Q: The target is Fumarase D from Enterobacterales: MDYEAEAERRYQEMCRIVGDAVFVLTSERYETKRVAIADVLRTELAKGIEKWDEEQLQCMELAVRILEE

The starting design is an antibody Fv: VH: QVQLVQSGAEVKKPGASVKVSCKGSGYPFALFFIFWVRQAPGQRLEWIGEILPLINLVKYNQKFKGRVTLTVDISASTAYMELSSLRSEDTAVYYCARDKFTAGTVLDIWGQGTLVTVSS VL: DVVMTQSPLSLPVTPGEPASISCRSSQSLLDSNGYNYLNWYLQKPGQSPQLLIYGASNRASGVPDRFSGSGSGTDFTLKISRVEAEDVGVYYCMQSLEYPLTFGQGTKVEIK

Predicted structure:
Amino acid sequence: MDYEAEAERRYQEMCRIVGDAVFVLTSERYETKRVAIADVLRTELAKGIEKWDEEQLQCMELAVRILEE
Amino acid sequence: QVQLVQSGAEVKKPGASVKVSCKGSGYPFALFFIFWVRQAPGQRLEWIGEILPLINLVKYNQKFKGRVTLTVDISASTAYMELSSLRSEDTAVYYCARDKFTAGTVLDIWGQGTLVTVSS
Amino acid sequence: DVVMTQSPLSLPVTPGEPASISCRSSQSLLDSNGYNYLNWYLQKPGQSPQLLIYGASNRASGVPDRFSGSGSGTDFTLKISRVEAEDVGVYYCMQSLEYPLTFGQGTKVEIK
């Protein structure tokens, strides 16, 4: 298992997820603050496996942890 | 298999520093927070701090701020905890642990512990 | 800091009998989504802690179903339906809602 490649792939996915959240906030005319981005992601996390696969949920969880640190 | 393996026991004098290592294997090391927790004899477990290797993001318990430094070497899949200005009350077993990525902190894999003894 | 208080601190048990451990927090650990930031760990003699329960009631992978967690807010309980010899050790609750993360005093379970 190439764990370094897996880590890079997941980092890129987290960046894409956060970027999408920033654009959601922008389109709704909210300020792009860490707490607001985290709130968007928490809303998506609440939709669970009905909308997102396990890897996507893990990426969102890590992104939220980083944003709220 | 996922595991964390720590460096061996240390005996130190007051005022010295100690650096404990924690090597992770069997998982993508950079993506998981590593927490540091200690247990002095007869005392509660005590959170020291945490680090996310991916972006070198650290948080320290204010009780230890100024004396503890958390670092990582991603290429070696190893986290380090350095505690300076040691006192006798720092005698404890020091653990590293991996956070599971759930809501809150959930420490699902623990290292075997490193005994640090501080005595004159 | 959130203070975690366990009772009893010492729990001698007879194998095959149930056991119950209480953990109280000085403030609610329940978030707006209904999640409780409360974990249980077991430290067997000579070993490092191991995760038993997270989110107050979810068993960690590989944990036998004789272990169950319950409670919400400030009052939590860990139950062992039928204690086995390998269950001896010190049980700790931990809160992960607020920094600093804090643990209970531990409950030592031992065979009488």

How does it sit on the target?

A: Every structure and binding outcome here is a computed prediction, not a measurement. HC and LC mark the heavy and light chains, each numbered sequentially.

The heavy chain rests on a mostly helical surface. CDR-H1 lies against target Y3, E6, A7 and R10, while the leucines and isoleucine of CDR-H2 cover target Y11, L62, I66 and E69. In CDR-H3, HC D99 forms a salt bridge with target R65. This design is our template until another is predicted to bind better.

Q: HC T102 in CDR-H3 grazes target E61 and R65. Does HC T102V outperform the template at binding?

A: No, they are predicted to perform alike, so the template stays. Valine only brushes target R65, suggesting that trading a hydroxyl for a methyl matters little in this setting.

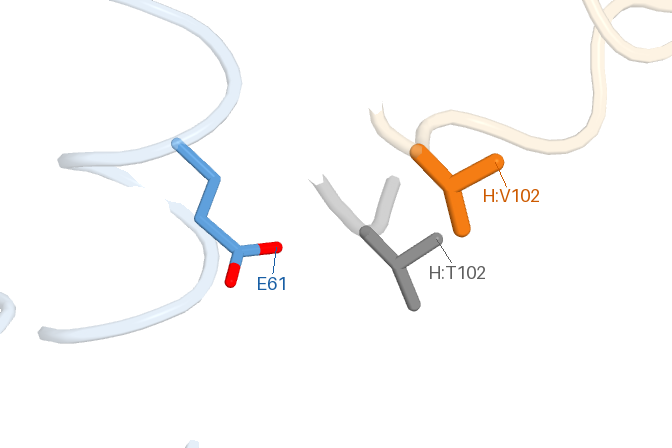
HC T102V near target E61, with the old side chain gray, the new one orange and target residues blue. Here and below, any dashes link polar atoms that lie close in one sampled model; the text goes by what most predictions agree on, which may be fewer bonds.

Q: HC G26 in CDR-H1 makes a backbone hydrogen bond to target Y3. I'm tempted to drop HC G26R from the panel. Would I miss a better binder?

A: No, predicted binding is about the same. Arginine keeps that bond, and its long, charged side chain apparently finds no useful partner.

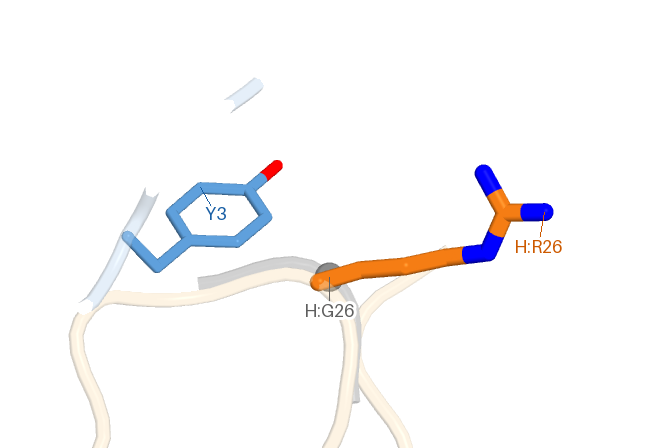
HC G26R beside target Y3.

Q: HC L57 in CDR-H2 rests against target I66 and E69. Is HC L57M an improvement?

A: No, it's predicted to be on par. Methionine covers the same residues, although HC K59 loses contact with target E69. A flexible, nonpolar side chain of similar size seems an adequate substitute.

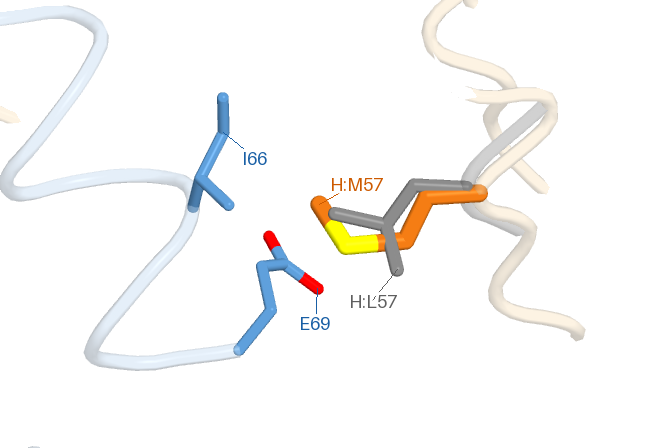
HC L57M with target I66 and E69.

Q: HC F101 in CDR-H3 leans on target L62. Does HC F101T outperform the template?

A: Yes, it is predicted to, and it becomes the template. Threonine still meets target L62, though HC G104 loses its backbone hydrogen bond to target R65. The smaller residue may fit more easily against the helix, but the contacts alone don't explain the gain.

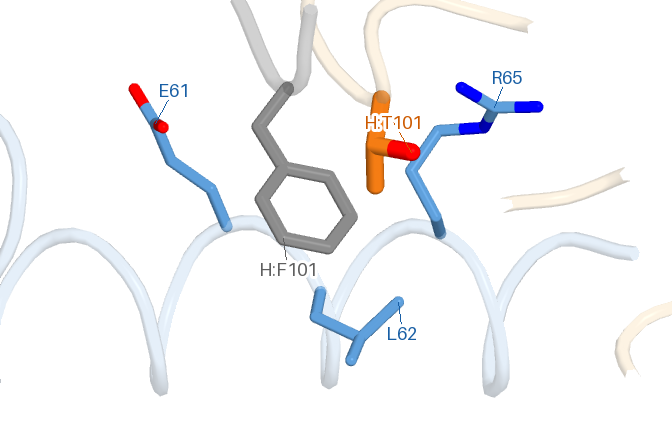
HC F101T among target E61, L62 and R65.

Q: HC D99F replaces the CDR-H3 aspartate that pairs with target R65. Would skipping it mean missing a better binder?

A: No, skip it; predicted binding falls sharply. The design has no reliable modelled placement, so its contacts are unknown. Replacing a negative charge with a bulky ring probably leaves the arginine without its partner and may crowd the loop.

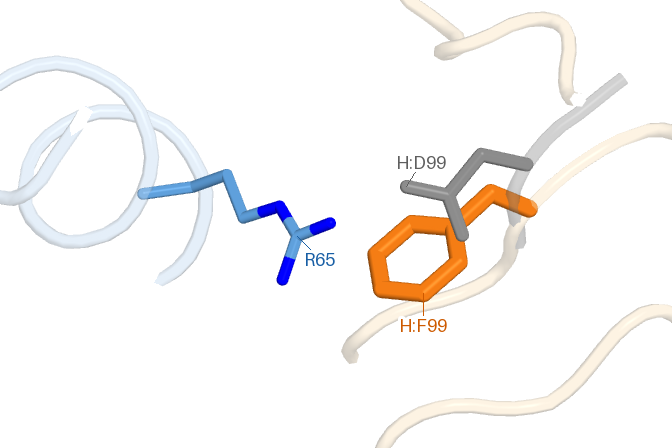
HC D99F with target R65.

Q: HC T105, also in CDR-H3, only skims target R65. Is HC T105I an improvement?

A: Yes, a predicted improvement, and it is carried forward. Isoleucine hardly touches target R65 either, but HC L31 and F33 now reach target L62, and HC P28 trades target Y3 for A7. The benefit may be indirect, through a shift in how the loops settle.

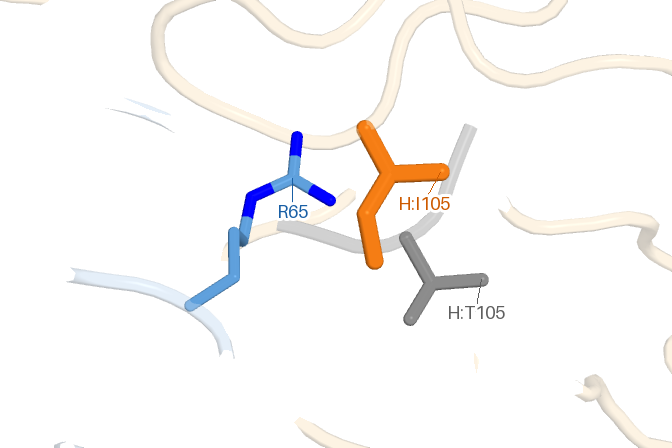
HC T105I near target R65.

Q: HC G26F+T102V changes both the glycine hydrogen-bonded to target Y3 and the threonine grazing target E61 and R65. Does the pair outperform the template?

A: Yes, in the predictions it does, and both replacements join the template. HC F26 lies against target Y3 in place of the backbone bond, while HC V102 gains a backbone hydrogen bond to target R65. Contact between aromatic rings could offer what arginine did not. Still, although the valine alone made little difference on the starting design, nothing separates their contributions here.

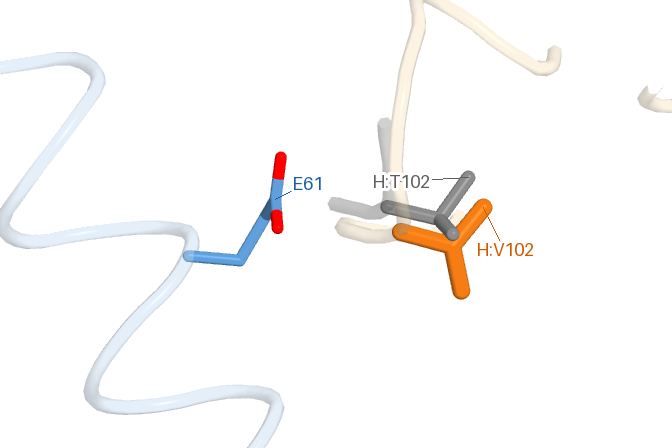
The HC T102V replacement of the pair, near target E61.

Q: HC K100 in CDR-H3 has a backbone hydrogen bond to target Q58. If I drop HC K100N, do I lose a better binder?

A: No, drop it; predicted binding declines. Asparagine makes no lasting target contact. HC L31 and F33 come away from target L62, and HC F26 exchanges its packing against target Y3 for a backbone bond. HC P28 gains target Y3 and HC E50 forms a salt bridge with target R65, apparently without compensating. Lysine may help hold the loop in a favorable position.

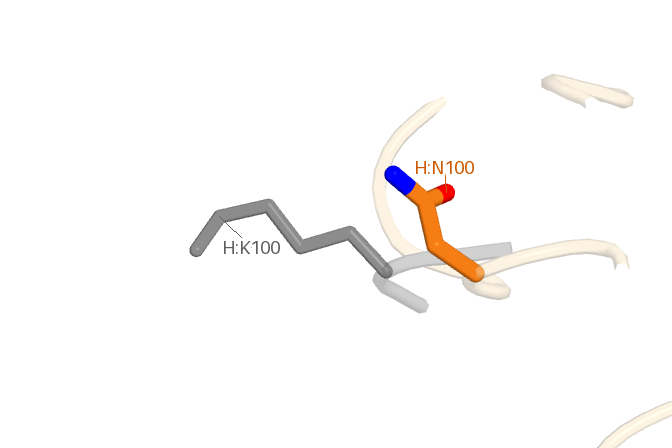
HC K100N, with no target residue close enough to be drawn.

Q: HC Y27 in CDR-H1 brushes target Y3, and HC V102 has its backbone bond to target R65. Is HC Y27W+V102A an improvement?

A: No, it's predicted to be a large step backward, with no dependable bound arrangement. The larger ring could disturb CDR-H1, or the smaller alanine could loosen CDR-H3; this design cannot tell us which.

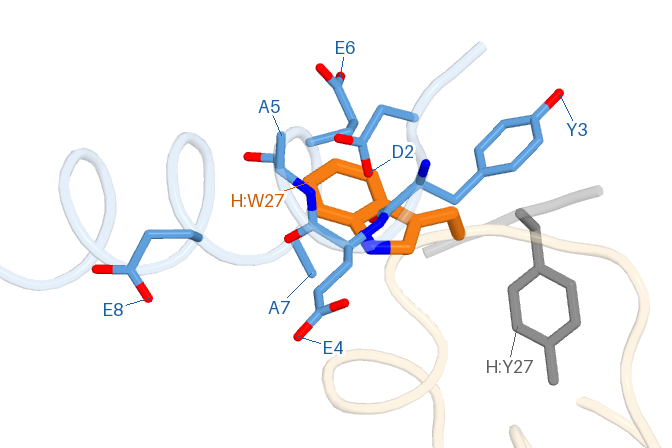
HC Y27W from the pair, laid onto the template's pose beside target residues D2 through E8.

Q: HC V102N+A103K replaces that same valine and the neighboring alanine, which lightly touches target E61. Does it outperform the template?

A: No, it is expected to underperform. HC N102 keeps the backbone bond to target R65, but HC K103 brings a positive charge close to target R42. Repulsion is a plausible cause, though the asparagine may contribute too.

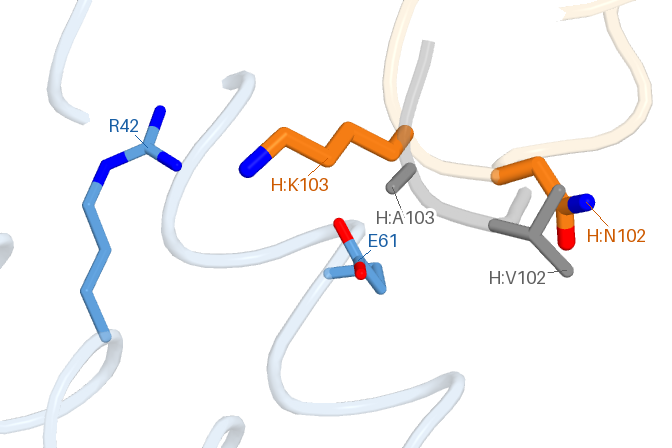
HC V102N+A103K with target R42 and E61.

Q: What about HC Y27W alone, changing just the tyrosine that brushes target Y3? Would leaving it out cost me a better binder?

A: No, leave it out; predicted binding is far worse, again without a trustworthy pose. This replacement is therefore enough for a large loss without the alanine. Since the tyrosine has so little target contact, it may instead support the shape of CDR-H1 in a way tryptophan cannot.

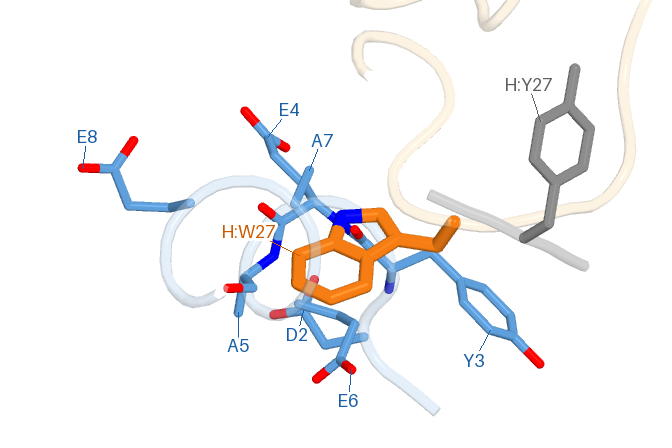
HC Y27W alone, laid onto the template's pose beside target residues D2 through E8.

Q: Back to the CDR-H3 alanine at the edge of target E61: is HC A103V an improvement?

A: No, its computed binding is on par, so alanine stays. Valine makes the same glancing contact, suggesting room for a small neutral side chain but little to gain from it.

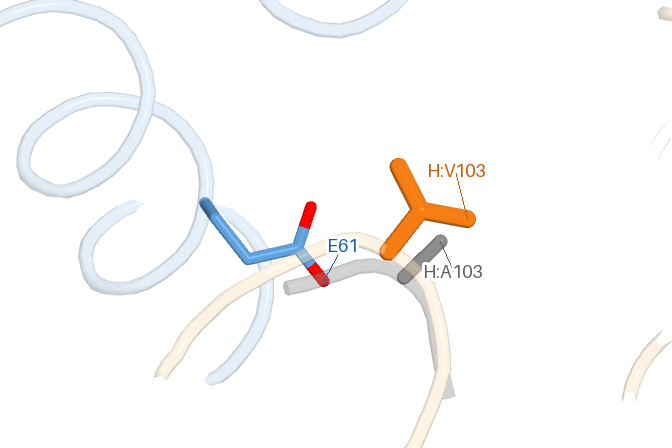
HC A103V near target E61.

Q: In the current template, HC L57 in CDR-H2 rests on target E69. Does HC L57W outperform it?

A: No, it is predicted to underperform by a wide margin. Tryptophan covers target I66 and E69, and HC I55 reaches target Y11. CDR-H1 also rearranges: HC Y27 and P28 engage target Y3, while HC F26 loses it, HC P28 leaves target A7 and HC L31 leaves target L62. Since methionine was tolerated earlier, the rigid bulk of the ring may be shifting the whole fit.

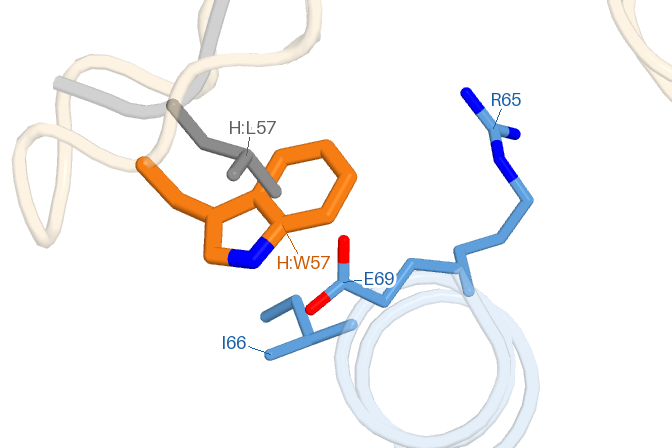
HC L57W with target R65, I66 and E69.

Q: HC A30 in CDR-H1 has no consistent target contact. Would dropping HC A30T mean missing a better binder?

A: Yes, keep it; it is predicted to bind better and becomes the template. Threonine just reaches target A7. It may fill a little space at the rim, though so faint a contact doesn't fully explain the gain.

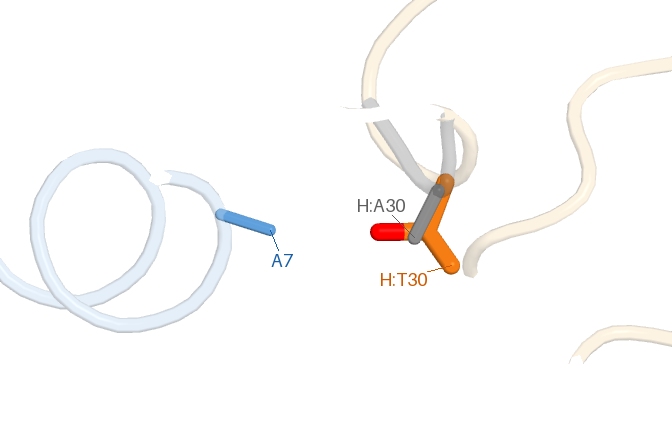
HC A30T near target A7.

Q: HC I55 in CDR-H2 sits against target I66, while LC N33 in CDR-L1 has no stable contact. Is HC I55Y + LC N33L an improvement?

A: No, the prediction is a large step backward. HC Y55 keeps target I66 and hydrogen-bonds to target Y11, and LC L33 grazes target R42. However, HC V102 and G104 both lose their backbone bonds to target R65. That disturbance of CDR-H3 may explain the loss, but it cannot be assigned to either replacement.

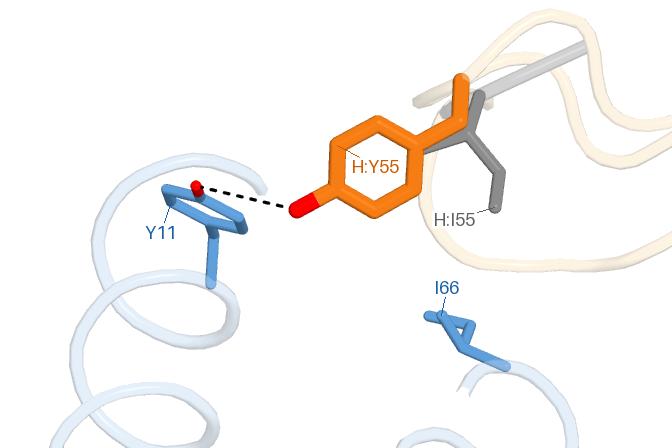
The HC I55Y replacement of the pair, with target Y11 and I66.

Q: Which design comes out best overall?

A: The one carrying HC G26F+A30T+F101T+T102V+T105I. It is predicted to bind far better than the start, with a confidently modelled interface.

Its sequence is: VH: QVQLVQSGAEVKKPGASVKVSCKGSFYPFTLFFIFWVRQAPGQRLEWIGEILPLINLVKYNQKFKGRVTLTVDISASTAYMELSSLRSEDTAVYYCARDKTVAGIVLDIWGQGTLVTVSS VL: DVVMTQSPLSLPVTPGEPASISCRSSQSLLDSNGYNYLNWYLQKPGQSPQLLIYGASNRASGVPDRFSGSGSGTDFTLKISRVEAEDVGVYYCMQSLEYPLTFGQGTKVEIK

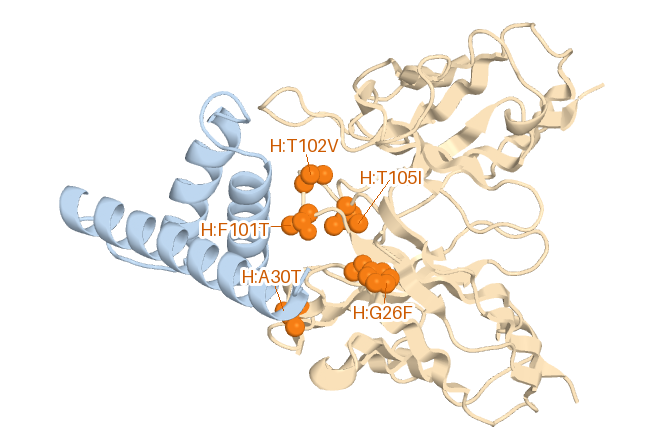
The final complex, with the target pale blue, the binder pale orange and side chains that differ from the start as orange spheres.

Q: So what does this target want from a binder?

A: The predictions favor nonpolar cover over its helices, combined with polar bonds to target R65. That arginine pairs with acidic HC D99 and takes backbone bonds from HC V102 and G104. Nearby, the preferred CDR-H3 has lysine at HC 100, bonded through the backbone to target Q58, a compact threonine at HC 101 against target Q58, E61 and L62, and isoleucine at HC 105.

Hydrophobic HC L31, F33, L52, L54 and I55 cover the patch around target A7, Y11, L62 and I66. Target E69 suits a medium-sized nonpolar residue at HC 57 and the positive charge of HC K59. In the best design, aromatic HC F26 meets target Y3, HC P28 lies on target E6 and A7, and small HC T30 sits at the rim.

The predictions disfavor tryptophan at HC 27 or 57, phenylalanine at HC 99 and asparagine at HC 100. Less certainly, since the evidence comes from paired replacements, they also argue against positive charge near target R42 and changes that pull the CDR-H3 backbone away from target R65.